Engineer: The target is a thioesterase domain-containing protein from Pseudomonadota.

Target sequence: MNPTVHTLDIESRWRDMDAFNHVNNASYLGYIEEARVRWFKSLSSDWAGETSAPVMASVTVNYRRPAHWPETLRIELFAERVGGKSLTLGHRILSAADPSIVYCDGHTVLVWIERSGQSVPLPDNVRAACGG

Starting minibinder: GRKFSKLDVISVTIDFLPTADGNLIVTVTVRVRLSDDDDDDDDEEYELTRTYLIKPDGSISNEDDYYDEQYGFALRIIRAAFGFVEFEVTALN

Here is the predicted structure of the unmutated complex.
């Protein structure tokens, strides 16, 4: 079971649309990133990574249906895999007005890196937020 | 080859690899569905992978476009940075 670790409602932005009022495929990454950063901020005052920071090693987006403007998007994040030094963070973007409508889903693989460039274990607060 | 009237992007996977010299290797894998307008039985799915080198100034050392004449569509990376890729996939008619 992959419990949701964070939910963010965010307004789509006109600048993210193509000529047909559909969210550009690449723009979904921005919404996913915003939700991820806000989640990290909620976990610790050291969210900016003074000692270590998550580095995005990979992202997958599955496009289910075009999103549009104006709309409130609901981004759900959930822990798919918790490794020693890595986290696979799943995402889903829904219509906030009708959550049965799924615009995209997928995952992001994050690795924690200290300033030396060396990978380090997940921070304790991140691991605890993902159930363990 | 065969021409299709509709193209859907099913998924995109992007892998990021920073290099010691300050460049970024970006590998983009795109899955697409190509369809005829009138016949769902003719839908075909394809996967394409392309690797790009992104210099510190943001410039891309590969061609901006990739054309796959066998499948009749093109993948184009417009710009990329760490954690961000702007791309298009277009049917060739």

Analyst: All structures and effects on binding here are computed, not measured, and reflect how a prediction model judges the interface.

Engineer: What do R2Y, V12L and N62S do to the starting binder?

Analyst: Binder Val12 forms a backbone hydrogen bond with target Val61 and rests against target Tyr63, while binder Arg2 and Asn62 have no lasting contact. Predicted affinity is about the same, so the start remains the working design. Leu12 repeats valine's interactions and the other new residues stay off the target, which suggests that leucine fits but adds little.

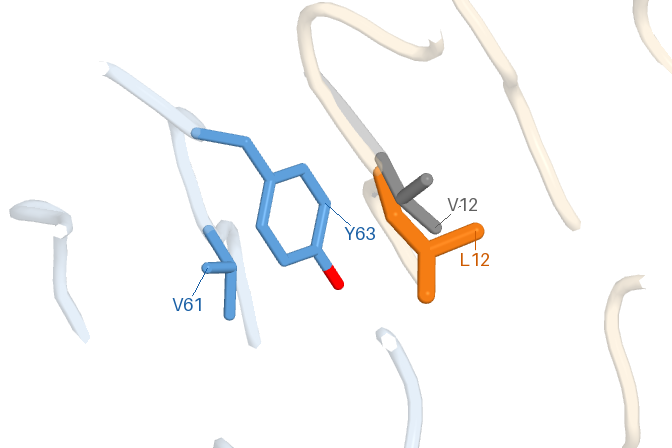
V12L is shown beside target Val61 and Tyr63, with the old side chain gray, the new one orange and target residues blue. Only one of the repeated predictions is pictured each time, with dashes for its possible hydrogen bonds; the description keeps to bonds found in a majority of the models.

Engineer: What about F84R?

Analyst: Phe84, in the binder's sixth strand, has no stable partner on the target. Predicted affinity increases, and F84R enters the working design. Arg84 forms a salt bridge with target Glu33, on a helix. Since this mutation stands alone, the gain belongs to it, probably because a long, positive side chain can pair with a carboxylate that phenylalanine leaves unused.

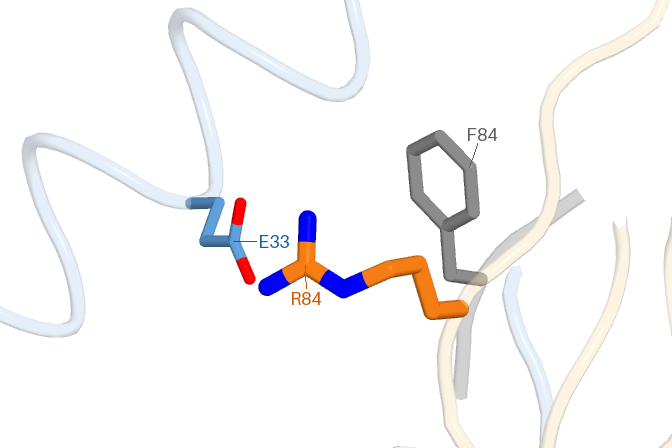
F84R is shown with target Glu33, the old binder laid onto the new pose.

Engineer: How does a design with S61E, Y71K and F82P fare?

Analyst: All are in binder loops, and only Phe82 engages the target, lying against Val55 and Ile113. Predicted affinity holds level, and the working design stays. Pro82 gives up that packing, Glu61 and Lys71 find no partner, and binder Val12 gains packing with target Val61. The ring at 82 may be dispensable, though opposing effects could be cancelling.

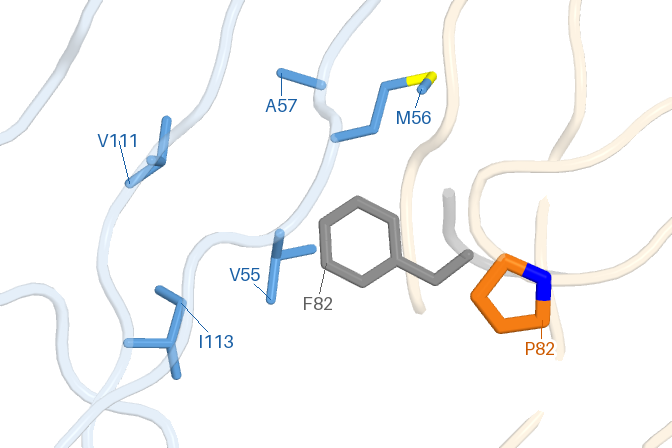
F82P is shown with target Val55, Met56, Ala57, Val111 and Ile113.

Engineer: And I10L, D15E and F82V?

Analyst: Binder Ile10 pairs its backbone with target Tyr63, Asp15 hydrogen-bonds to target Ser58, and Phe82 meets target Val55 and Ile113. There is no clear predicted change, so none is kept. Leu10 preserves the backbone bond, Glu15 only grazes target Ala57 and Ser58, and Val82 brushes target Val55 and Met56. Binder Phe16 also stops packing against target Ala57. These weakened contacts appear to be secondary.

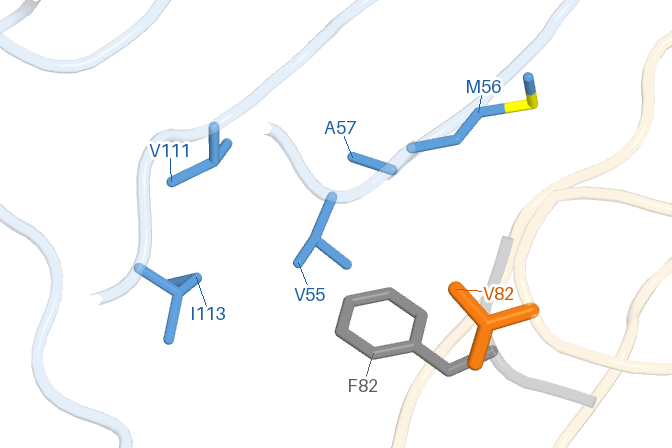
F82V is shown with target Val55, Met56, Ala57, Val111 and Ile113.

Engineer: What happens with F87R?

Analyst: Phe87, in the binder's sixth strand, sits against Ala26 on a target helix. The result is a predicted loss, and phenylalanine stays. Arg87 makes no lasting contact and the pose shifts, parting binder Val9 from target Asn25 and binder Phe82 from target Val55. Alanine's small nonpolar surface probably suits a ring better than a charged group.

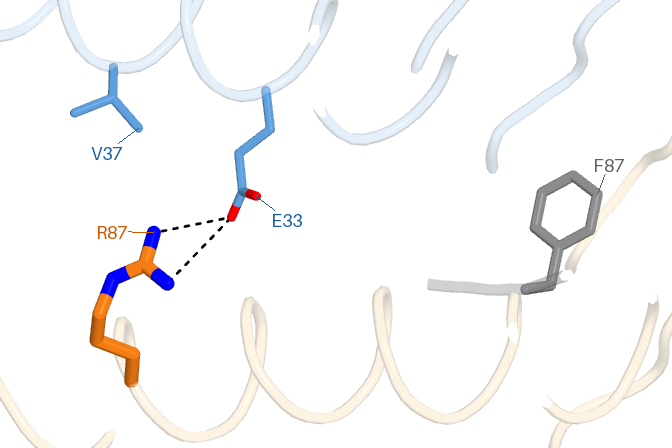
F87R is shown with target Glu33 and Val37, the old binder laid onto the new pose.

Engineer: How about F16I, V85L and F87Y together?

Analyst: Binder Phe16 covers target Met56 and Ala57 and bonds to the latter's backbone. Val85 skims target Leu29, and Phe87 meets target Ala26. Predicted affinity decreases, so the design is dropped. Ile16 keeps the backbone bond but loses the packing, Leu85 is out of contact, and Val9 leaves target Asn25. Tyr87, however, lies against target Ala26 and Leu29 and hydrogen-bonds to target Tyr63. Losing the ring at 16 may outweigh those additions, but the effects cannot be separated.

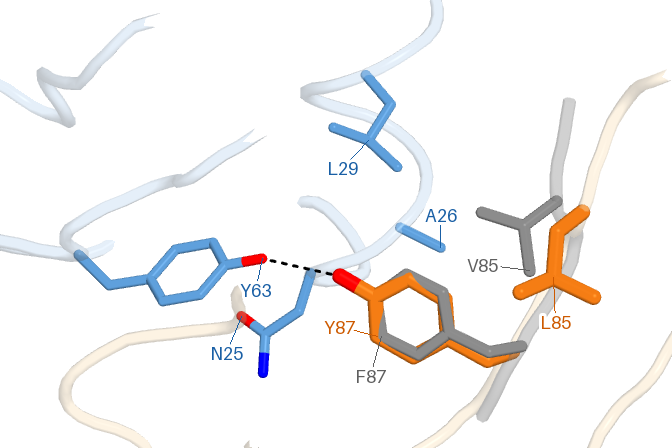
F87Y and V85L are shown with target Asn25, Ala26, Leu29 and Tyr63.

Engineer: What comes of I10L, D36N and D42L?

Analyst: Binder Ile10 has its backbone bond to target Tyr63, and the loop residues Asp36 and Asp42 do not engage the target. This gives a predicted gain, and all three join the working design. Leu10 makes the same bond, while Asn36 and Leu42 remain unengaged. The contacts do not explain the gain, and no single mutation can be credited.

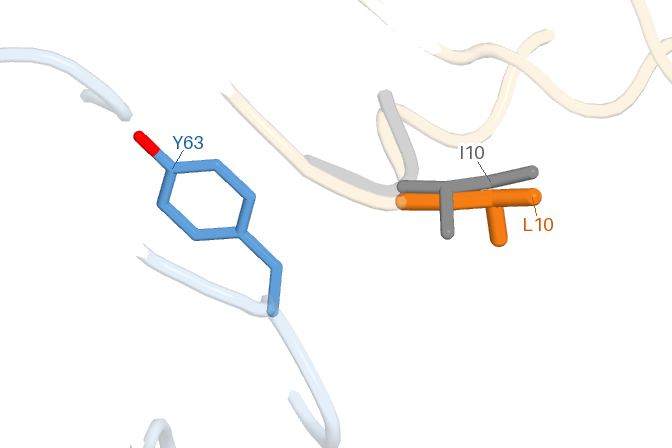
I10L is shown with target Tyr63.

Engineer: What do T13N, D15F and G83V do?

Analyst: Binder Thr13 and Asp15 hydrogen-bond to target Thr60 and Ser58 respectively, and Gly83 lightly touches target Val55 and Met56. Predicted affinity decreases, leaving the working design as it is. Asn13 bonds to target Thr60 and the backbone of Val59, while Phe15 only skims target Ala57 and Ser58. Binder Val83 settles against target Met56, and Val12 against target Val61. The interface looks richer, so contacts alone do not account for the loss.

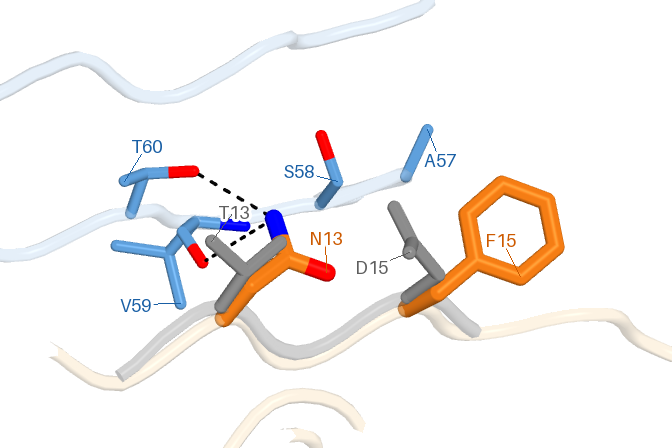
T13N and D15F are shown with target Ala57, Ser58, Val59 and Thr60.

Engineer: And S5T, D40P and D64R?

Analyst: Binder Ser5 is in the first strand and Asp40 and Asp64 are in loops, all without a persistent target contact. Predicted affinity increases, and the three are carried forward. Their replacements do not engage the target either. Proline can stiffen a loop, and removing aspartates makes this acidic binder less negative, but either explanation is only a guess.

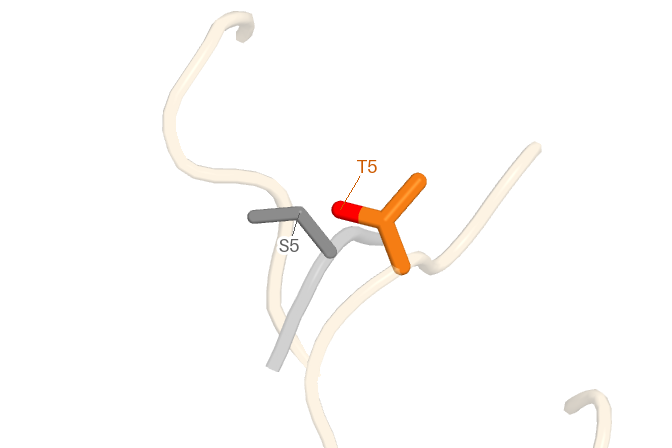
S5T is shown, with no target residue close enough to draw.

Engineer: What does V12M do by itself?

Analyst: Binder Val12 still pairs with the backbone of target Val61 and leans on target Tyr63. A predicted loss follows, so valine stays. Met12 keeps both interactions, leaving no obvious cause. Since leucine is tolerated in an earlier design, added bulk alone seems an unlikely reason. Methionine's more flexible chain may cost more to hold in place.

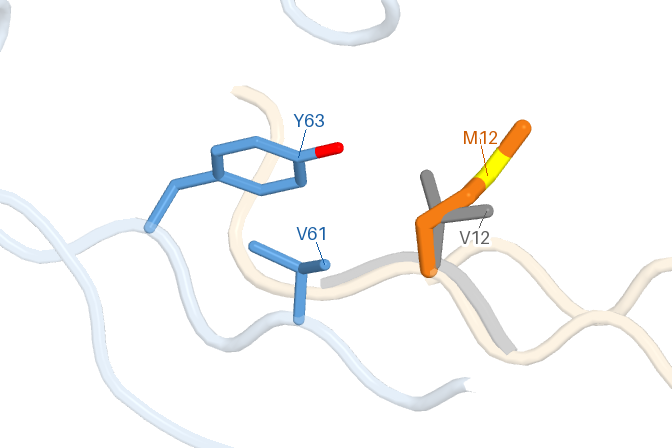
V12M is shown with target Val61 and Tyr63.

Engineer: How does E86D fare?

Analyst: Binder Glu86, in the sixth strand, has no regular target partner. Predicted affinity is essentially unchanged, and the mutation is not kept. Asp86 just brushes target Ala26. The charge is the same, and a glancing touch between a carboxylate and alanine probably offers little.

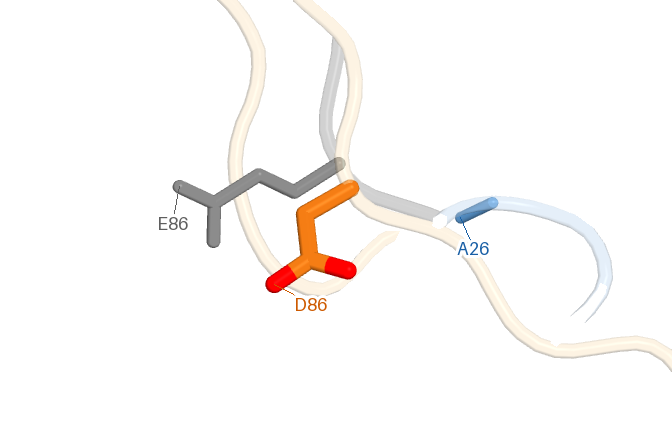
E86D is shown with target Ala26.

Engineer: What about F16R, F82R and G83A?

Analyst: Binder Phe16 lies over target Met56 and Ala57, Phe82 meets target Val55, and Gly83 grazes target Val55 and Met56. The predicted loss is large, and the design is discarded. Arg16 retains the Met56 packing and the backbone bond to Ala57, but Arg82 and Ala83 are disengaged. The pose shifts, breaking the salt bridge from Arg84 to target Glu33 and lifting Phe87 off target Asn25 and Ala26. Placing charges beside a nonpolar patch plausibly unsettles the wider interface, though no mutation is isolated.

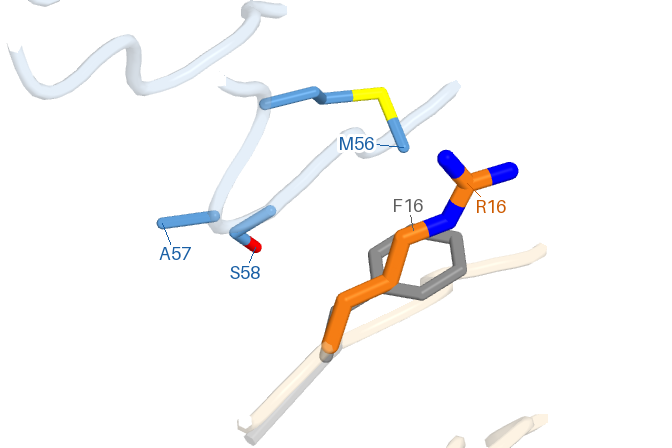
F16R is shown with target Met56, Ala57 and Ser58.

Engineer: And Q70E?

Analyst: Gln70 is in a binder loop with no sustained target contact. Predicted affinity stays about where it is, as does the working design. Glu70 also finds no partner, so the added charge seems to matter little there.

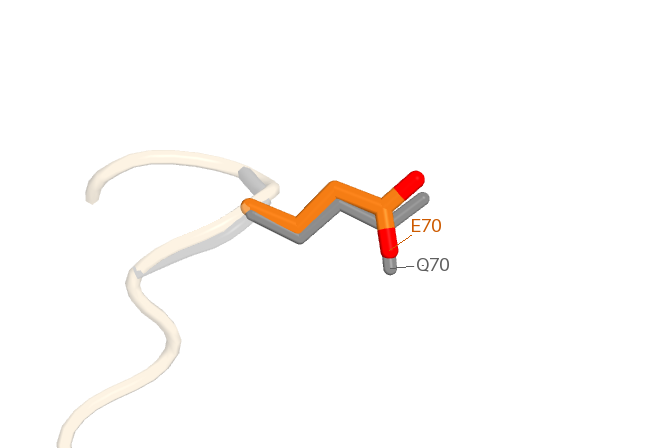
Q70E is shown, with no target residue near enough to draw.

Engineer: What happens with V12I, I14V and F82L?

Analyst: Binder Val12 contacts target Val61 and Tyr63, and Phe82 contacts target Val55. Ile14 rests on target Val59, pairs with its backbone, and also makes a backbone hydrogen bond to target Ser58. The prediction is roughly a tie, so nothing is adopted. Ile12 and Leu82 reproduce the old contacts, and Val14 loses only the Ser58 bond. These nonpolar replacements probably preserve enough of the strand pairing and packing.

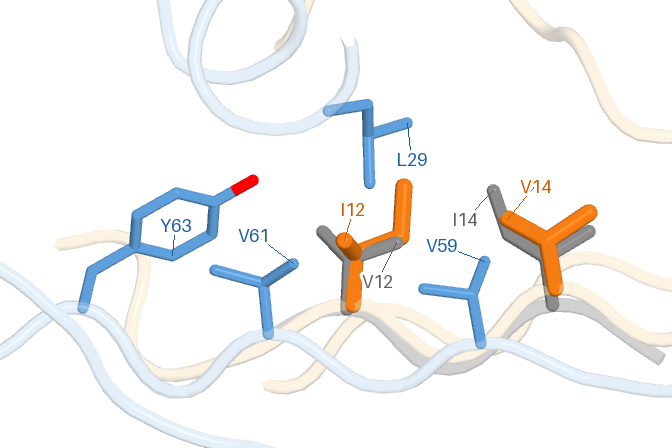
V12I and I14V are shown with target Leu29, Val59, Val61 and Tyr63.

Engineer: How about D15F, E63N, F82P and A91L?

Analyst: Binder Asp15 hydrogen-bonds to target Ser58 and Phe82 touches target Val55, while binder Glu63 and Ala91 are unengaged. There is a predicted gain, and all four enter the working design. Phe15 now lies against target Ser58, and Pro82, Asn63 and Leu91 have no lasting contact. Binder Val12 gains packing with target Val61, while Phe16 loses its packing with target Ala57. The strand may be seated better, but D15F also appears in a predicted loss and F82P in a tie, so the credit goes to the combination.

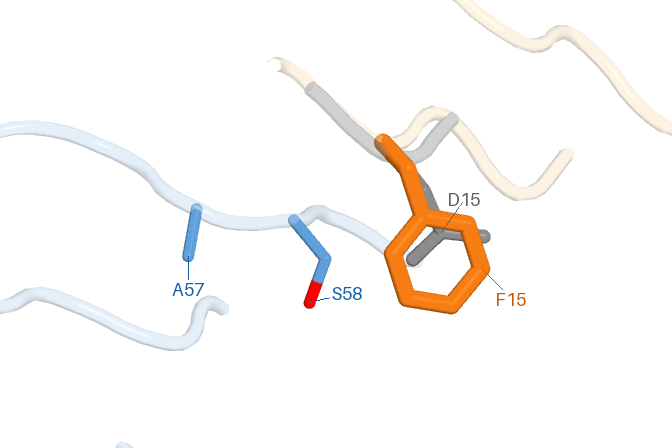
D15F is shown with target Ala57 and Ser58.

Engineer: What do S11M, G83V and F87S do?

Analyst: Binder Ser11 sits against target Asn62, Gly83 skims target Met56, and Phe87 covers target Asn25 and Ala26. Predicted affinity decreases sharply, and none is kept. Met11 meets target Thr60 instead, while Val83 and Ser87 lose touch. In the shifted pose, binder Phe16 gains packing with target Ala57 and Ser58, and Val12 loses it with target Val61. Removing the ring at 87 probably contributes, since F87R alone also moves the pose.

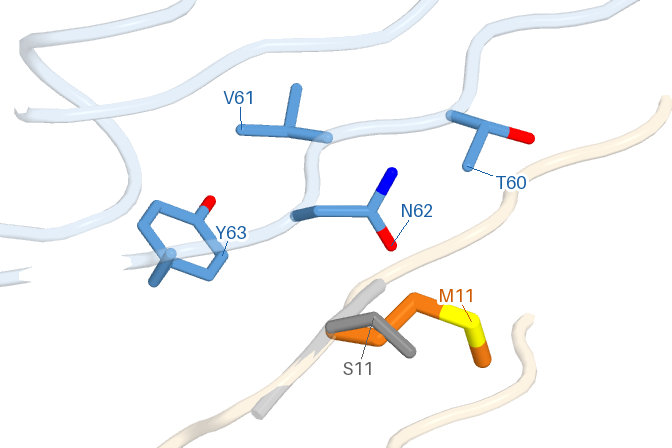
S11M is shown with target Thr60, Val61, Asn62 and Tyr63.

Engineer: Which design is best overall?

Analyst: It is the working design carrying S5T, I10L, D15F, D36N, D40P, D42L, E63N, D64R, F82P, F84R and A91L. Its predicted gain over the start is large, and its interface is modelled with confidence.

Final sequence: GRKFTKLDVLSVTIFFLPTADGNLIVTVTVRVRLSNDDDPDLDEEYELTRTYLIKPDGSISNNRDYYDEQYGFALRIIRAAPGRVEFEVTLLN

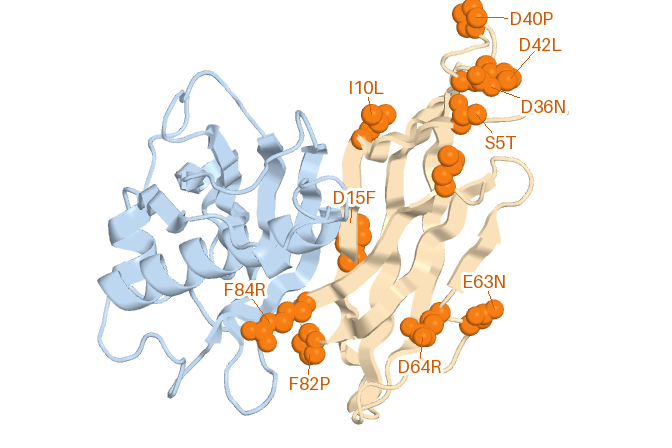
The final complex is shown with the target pale blue, the binder pale orange and side chains that differ from the start as orange spheres.

Engineer: So what does this target want from a binder?

Analyst: The predictions favor a strand whose backbone at binder positions 10, 12, 14 and 16 pairs with target Tyr63, Val61, Val59 and Ala57. Branched nonpolar side chains suit 12 and 14, and phenylalanine suits 16, against target Met56. Alongside them, Val9 meets target Asn25 and Tyr63, Ser11 meets target Asn62, and Thr13 hydrogen-bonds to target Thr60. Phe15 can rest on target Ser58, though its value seems to depend on accompanying mutations.

On the helical side, the predictions favor arginine at binder position 84 for target Glu33, and phenylalanine at 87 for target Asn25 and Ala26. Binder position 82 accepts several nonpolar residues. The clearest things to avoid are methionine at 12 and arginine at 87. Every design replacing binder Phe16, Gly83 or Phe87 shows a predicted loss, so those are best retained, although the evidence for 16 and 83 comes only from combined mutations.